Biochemist: The target is the probable chemoreceptor glutamine deamidase CheD from Bacillota: MNKILVQIGDGNTAAAGQTLVSYALGSCIGVCLYDKEIKIAGMVHAVLPAKKGGEVTAAEQQYRYADQGIRRLIDQMCSCGAKKSRLTAKLVGGAQMFQTINYEWDIGKKNIQMAKKILAAEGIPLLAEDTGSDYGRTVWFTAEDGRVRVEAAKHPSIEL

The starting design is an 84-residue minibinder: SEFRRRLREFAEVMRKRRDALTERANRKVAEVREDIDEEEAEELLFDLKEAVDHLATGELEESPVYKELKSAGQRALDAFVRER

Where do they meet?

Structural biologist: The binder's third helix lies against CheD's Gly26, Ser27 and Cys28 loop. Along with the fourth helix, it also covers the target's nonpolar Met97, Phe98 and Trp105, while CheD's Lys52, Arg64 and Lys154 offer positive charges. All structures and outcomes here are computed rather than measured, with binding judged by how a prediction model scores each interface.

Biochemist: What comes of changing the binder's glutamate 42 to threonine, leucine 45 to isoleucine and leucine 69 to alanine?

Structural biologist: Binder Glu42 forms a salt bridge with target Lys52 and, like binder Leu45, rests on CheD's Trp105. Binder Leu69 grazes target Phe98. This candidate is far inferior by the score to the starting design. It has no reliable placement, possibly because it loses both a charge pair and some nonpolar packing.

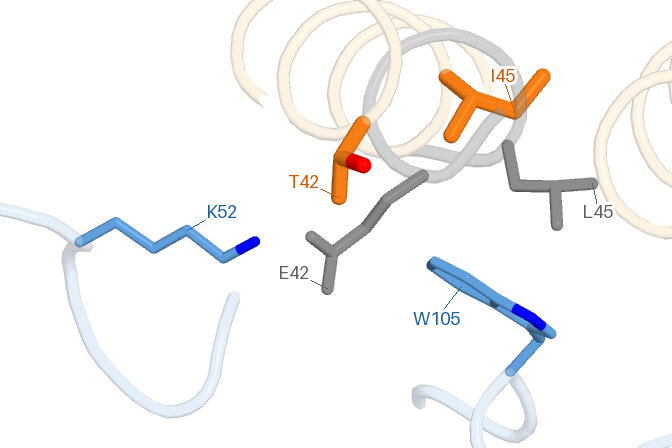
Glutamate 42 to threonine and leucine 45 to isoleucine, with old side chains gray, new ones orange, and target Lys52 and Trp105 blue. Here and below, any dashes link polar atoms that lie close in one sampled model; the text counts only contacts that most of the models share.

Biochemist: And glutamate 42 to aspartate, aspartate 53 to leucine and glycine 73 to phenylalanine?

Structural biologist: Binder Glu42 pairs with target Lys52, binder Asp53 hydrogen-bonds to target Ser27, and binder Gly73 brushes target Phe98. By the score, the result is much inferior. No dependable pose emerges. Leucine's side chain cannot hydrogen-bond, and the added ring may crowd the interface.

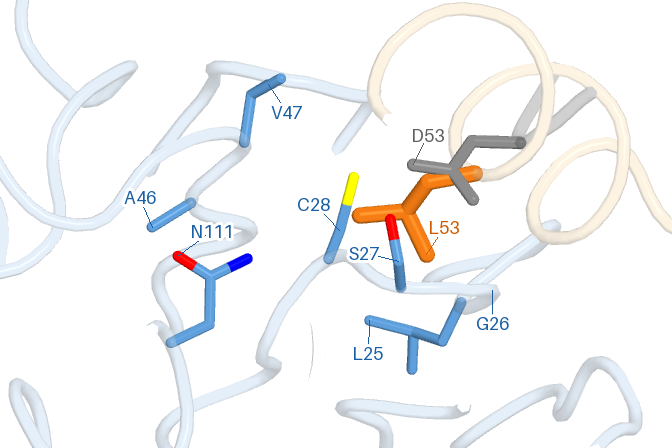
Aspartate 53 to leucine, overlaid on the earlier pose, near target Gly26, Ser27 and Cys28.

Biochemist: What about phenylalanine 10 to leucine, phenylalanine 46 to serine and leucine 77 to asparagine?

Structural biologist: Position 10, in the first helix, has no consistent target contact. Binder Phe46 sits against CheD's Leu48 and Ile107, and binder Leu77 against its Phe98, Thr100 and Trp105. The score rates this far inferior. Its placement is uncertain, plausibly because small polar groups cover those greasy surfaces poorly.

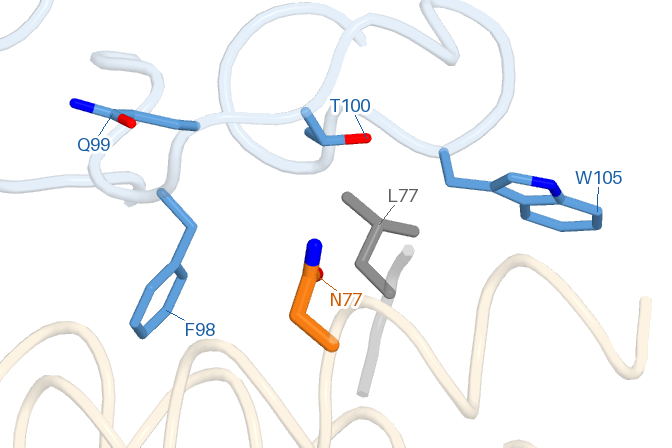
Leucine 77 to asparagine beside target Phe98, Thr100 and Trp105.

Biochemist: Suppose we change lysine 49 to leucine, aspartate 53 to serine and histidine 54 to glutamine?

Structural biologist: All lie in the third helix. Binder Lys49 hydrogen-bonds to CheD's Ser27 and Val47 backbone, binder Asp53 engages the same serine, and binder His54 touches target Ile8. The candidate is far superior by the score and becomes the running best, carrying all three edits forward.

The pose shifts, setting the new leucine on target Phe98, the serine on Met97 and the glutamine on Ala24. Binder Glu50 leaves target Arg64 for the Ser27 loop, and binder Arg24 reaches target Gln7 and Asp10. Binder Leu45 and Val52 lose some packing, and binder Lys28 approaches the like-charged target Arg64. The new arrangement probably matches polar and nonpolar surfaces better overall, though no single edit can be credited.

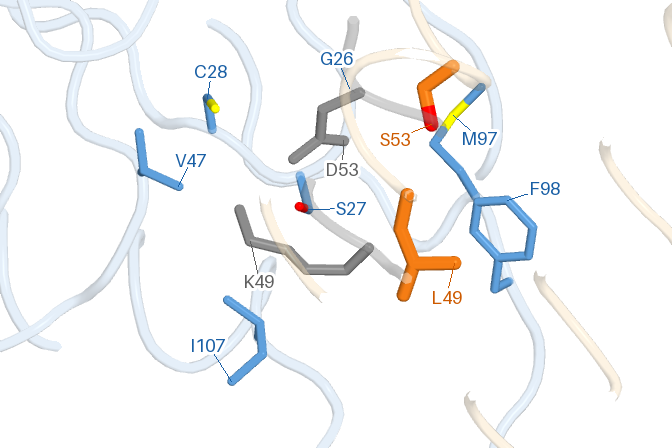
Aspartate 53 to serine and lysine 49 to leucine, with target Ser27, Val47, Met97 and Phe98.

Biochemist: From there, how about glutamate 43 to alanine, phenylalanine 46 to leucine and glutamine 54 to arginine?

Structural biologist: Binder Glu43 makes a salt bridge to CheD's Arg64 and a hydrogen bond to its Tyr65. The phenylalanine contacts target Leu48, Trp105 and Ile107, and the glutamine target Ala24. This scores as greatly inferior to the running best. The model cannot place it confidently, perhaps because both the acid and the broad ring are gone.

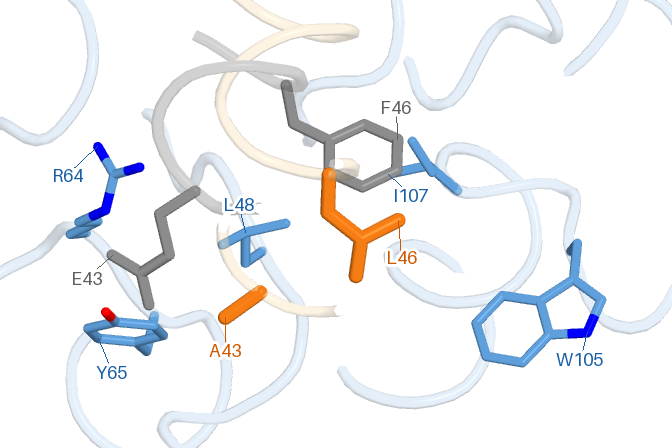
Phenylalanine 46 to leucine and glutamate 43 to alanine among target Leu48, Arg64, Tyr65 and Ile107.

Biochemist: And arginine 24 to alanine, glutamate 43 to lysine and leucine 49 to alanine?

Structural biologist: The arginine, in the second helix, engages target Gln7 and Asp10, the glutamate target Arg64, and the leucine target Phe98. The candidate proves far inferior by the score. There is no trustworthy pose, but the edits remove salt-bridge partners, and lysine may repel CheD's Arg64.

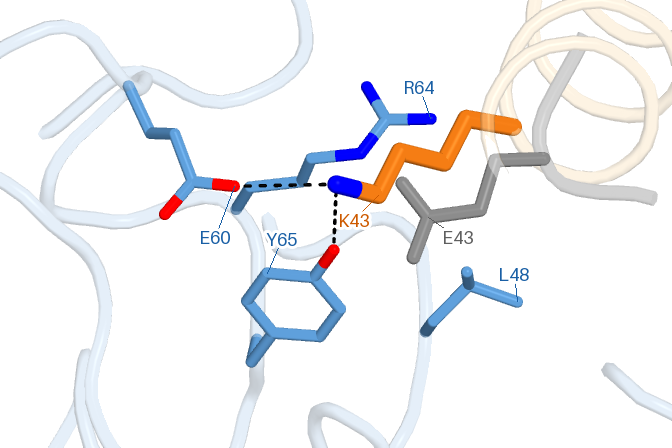
Glutamate 43 to lysine near target Glu60, Arg64 and Tyr65.

Biochemist: What happens with glutamate 50 to leucine, phenylalanine 80 to arginine and valine 81 to isoleucine?

Structural biologist: Binder Glu50 hydrogen-bonds to the backbone of target Gly26 and Ser27 and to that serine's side chain. The other two, in the fourth helix, lean on target Trp105. By the score, this is inferior by a wide margin. The pose is unresolved. Leucine would forfeit those hydrogen bonds, and arginine may suit the tryptophan less well.

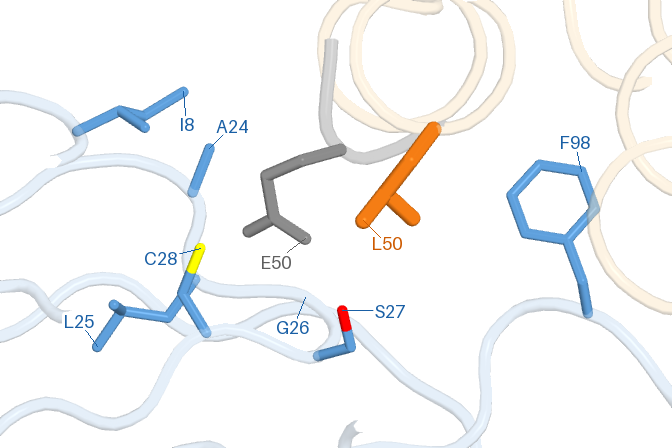
Glutamate 50 to leucine, overlaid on the earlier pose, beside target Ile8, Gly26 and Ser27.

Biochemist: How do aspartate 47 to glutamate, glutamate 50 to threonine and glycine 58 to tyrosine fare?

Structural biologist: Binder Asp47 pairs with target Arg64, binder Glu50 holds CheD's Ser27 loop, and the glycine, in a loop, has no regular partner. The score marks the candidate as much inferior. It adopts another pose, where the threonine touches target Ile8 and the other new residues make no lasting contact. Threonine is probably too short to replace glutamate's hydrogen bonds.

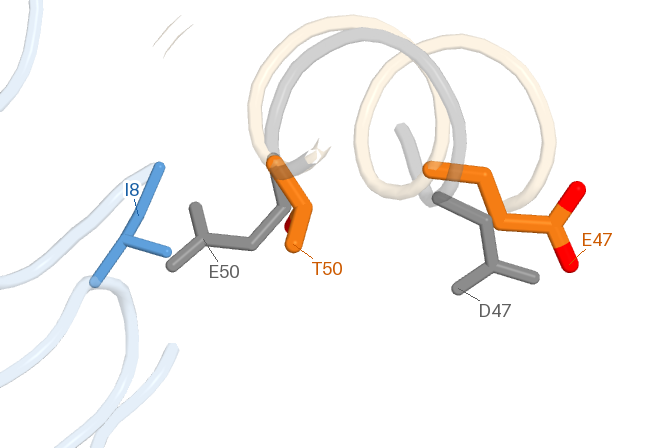
Glutamate 50 to threonine and aspartate 47 to glutamate, with target Ile8 and the old binder overlaid on the new pose.

Biochemist: And glutamate 43 to arginine, glutamine 54 to methionine and glutamate 61 to glutamine?

Structural biologist: Binder Glu43 engages target Arg64 and Tyr65, binder Gln54 meets target Ala24, and binder Glu61, in a loop, skims target Ala153 and Lys154. This one is far inferior by the score. The methionine packs against target Ile8 and Ala24, but the arginine only grazes target Arg64, the new glutamine just brushes target Ala153, and binder Arg24 loses its partners. Charge repulsion at position 43 is a plausible contributor.

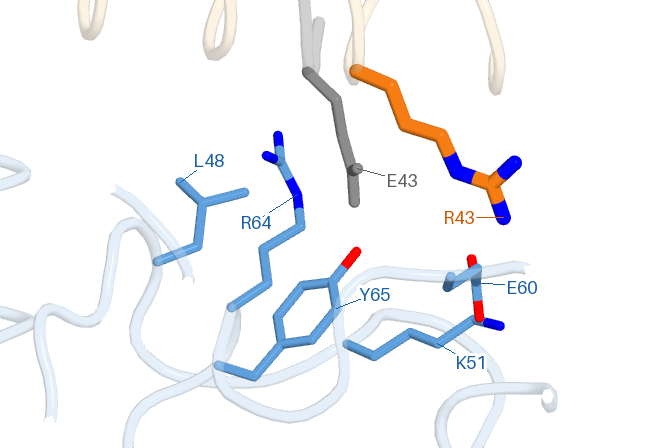
Glutamate 43 to arginine near target Leu48, Arg64 and Tyr65.

Biochemist: What of serine 53 to aspartate, glycine 58 to lysine and valine 81 to leucine?

Structural biologist: The serine rests on target Met97, the glycine has no stable contact, and the valine touches target Asn102 and Trp105. The outcome is sharply inferior by the score. No convincing pose appears. With binder Glu50 now at CheD's Ser27 loop, the restored aspartate might put two acids too close together.

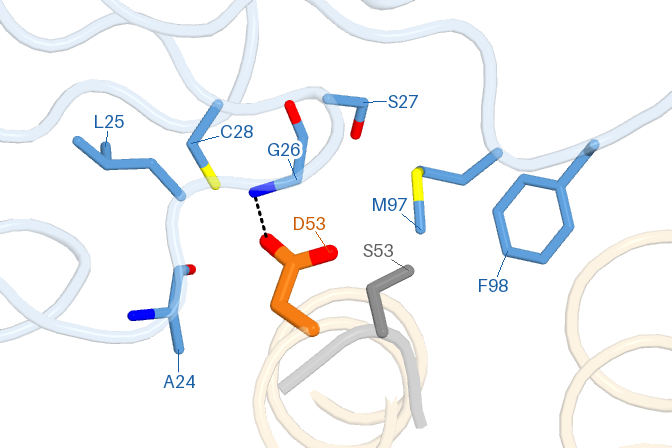
Serine 53 to aspartate beside target Ser27, Met97 and Phe98.

Biochemist: Consider glutamate 43 to glutamine, glutamine 54 to serine and lysine 70 to isoleucine.

Structural biologist: Binder Glu43 and Gln54 meet target Arg64 and Ala24 respectively. Binder Lys70, in the fourth helix, hydrogen-bonds to CheD's Met97 backbone and lies on its Phe98. The score finds this far inferior. Placement is doubtful, perhaps because glutamine cannot keep the salt bridge and isoleucine lacks lysine's side-chain donor.

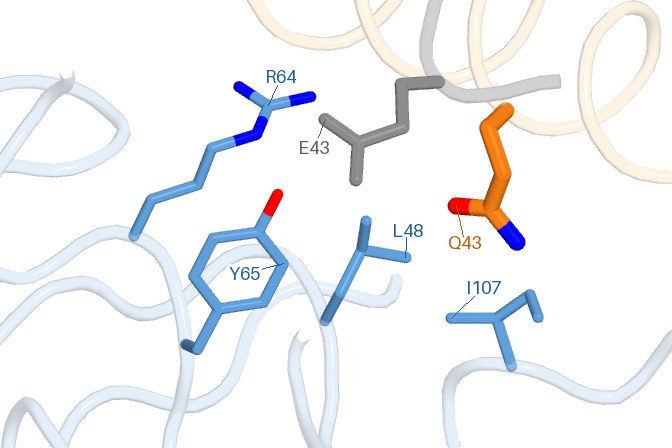
Glutamate 43 to glutamine with target Leu48, Arg64, Tyr65 and Ile107.

Biochemist: And leucine 49 to proline, glutamate 62 to aspartate and tyrosine 66 to alanine?

Structural biologist: The leucine covers target Phe98, the glutamate reaches from a loop to target Lys154, and the tyrosine has no persistent contact. By the score, the candidate is greatly inferior. It finds no clear pose, and proline may well distort the main contact helix.

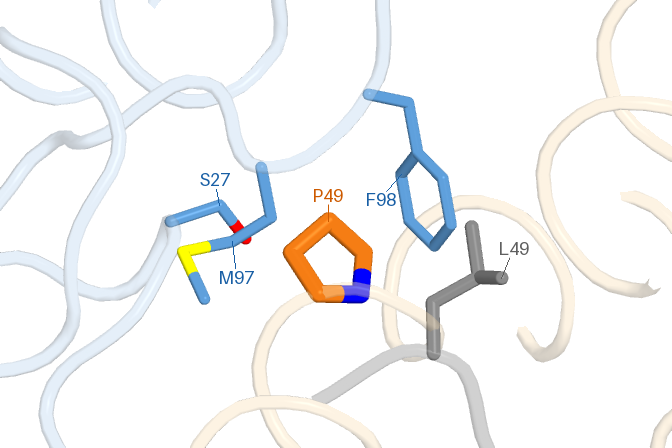
Leucine 49 to proline near target Ser27, Met97 and Phe98.

Biochemist: What about glutamate 43 to leucine, leucine 49 to lysine and lysine 70 to isoleucine?

Structural biologist: Binder Glu43 pairs with target Arg64, and the other two both touch target Phe98. This comes out much inferior by the score. Its position on CheD is unsettled. Losing the acid and returning a charge to position 49 may undermine the shifted arrangement.

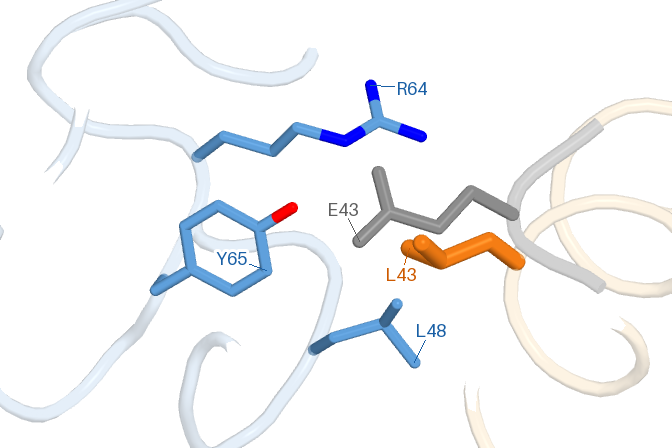
Glutamate 43 to leucine beside target Leu48, Arg64 and Tyr65.

Biochemist: How about phenylalanine 46 to tyrosine, alanine 56 to serine and glutamate 61 to leucine?

Structural biologist: The ring contacts target Leu48, Trp105 and Ile107. The alanine lightly touches target Met97 and Ala153, and the glutamate target Ala153 and Lys154. Superior by the score, this candidate becomes the running best with all three edits.

The tyrosine keeps target Leu48 and Ile107 but not Trp105, the serine additionally brushes target Gly136, and the leucine settles against target Lys154. Binder Thr57 gains target Arg137, and binder Glu43 adds a backbone hydrogen bond to target Arg64. However, binder Glu42 leaves target Trp105, and binder Arg84 nears the positive target Lys52. Closer packing around positions 56 to 61 may explain the gain, but the edits' effects cannot be separated.

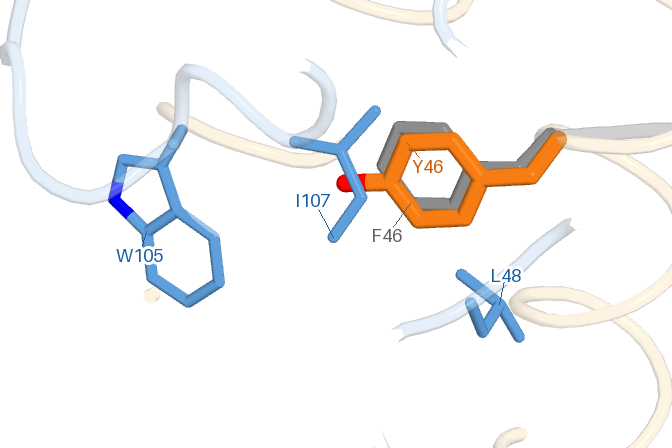
Phenylalanine 46 to tyrosine among target Leu48, Trp105 and Ile107.

Biochemist: And glutamate 62 to aspartate, lysine 70 to methionine and arginine 84 to glutamine?

Structural biologist: The glutamate pairs with target Lys154, the lysine bonds to CheD's Met97 backbone, and the arginine lies on target Trp105 near Lys52. The score puts this as far inferior to the running best. No secure pose results. A shorter acid and a missing hydrogen-bond donor may outweigh any relief of repulsion.

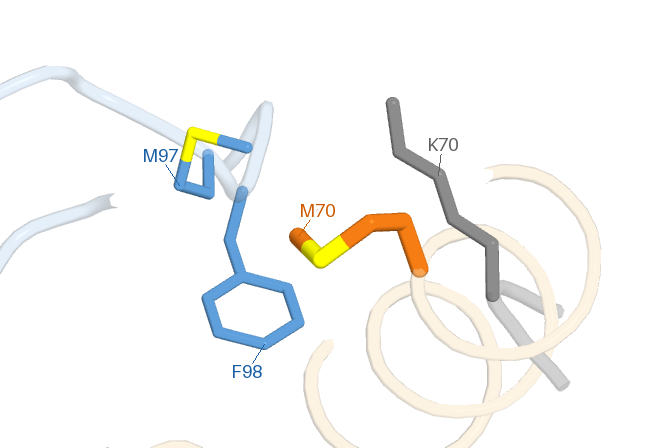
Lysine 70 to methionine beside target Met97 and Phe98.

Biochemist: Which design is best overall?

Structural biologist: The one combining lysine 49 to leucine, aspartate 53 to serine, histidine 54 to glutamine, phenylalanine 46 to tyrosine, alanine 56 to serine and glutamate 61 to leucine. It is far superior to the start by the score, with a confidently predicted interface: SEFRRRLREFAEVMRKRRDALTERANRKVAEVREDIDEEEAEELLYDLLEAVSQLSTGELLESPVYKELKSAGQRALDAFVRER

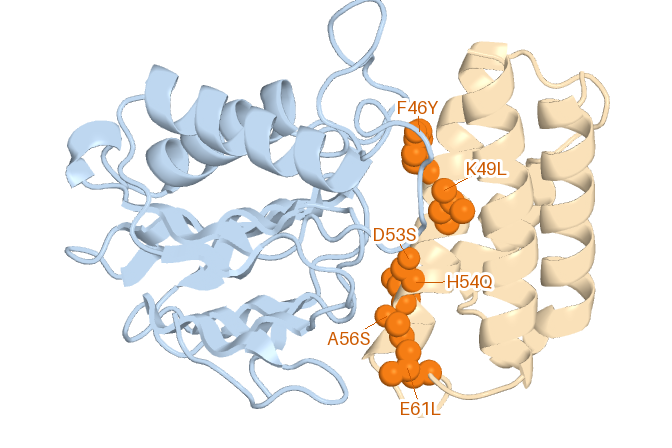
The whole complex, with CheD pale blue, the binder pale orange and side chains that differ from the start as orange spheres.

Biochemist: So what does CheD want from a binder?

Structural biologist: The predictions favor acids at binder position 50 for CheD's Ser27 loop, at 43 and 47 for its Arg64 and at 62 for its Lys154, plus arginine at 24 for its Asp10. They favor an aromatic ring at 46 against target Leu48 and Ile107, leucines at 49 and 77 on target Phe98, and nonpolar side chains at 80 and 81 on target Trp105. Neutral polar residues fit at 53 and 54, and lysine at 70 reaches the target's Met97 backbone.

They argue against removing the acid at 43 or 50, restoring one at 53, shrinking the nonpolar contacts or putting proline in the third helix. Because every candidate combines edits, each of these preferences remains an inference.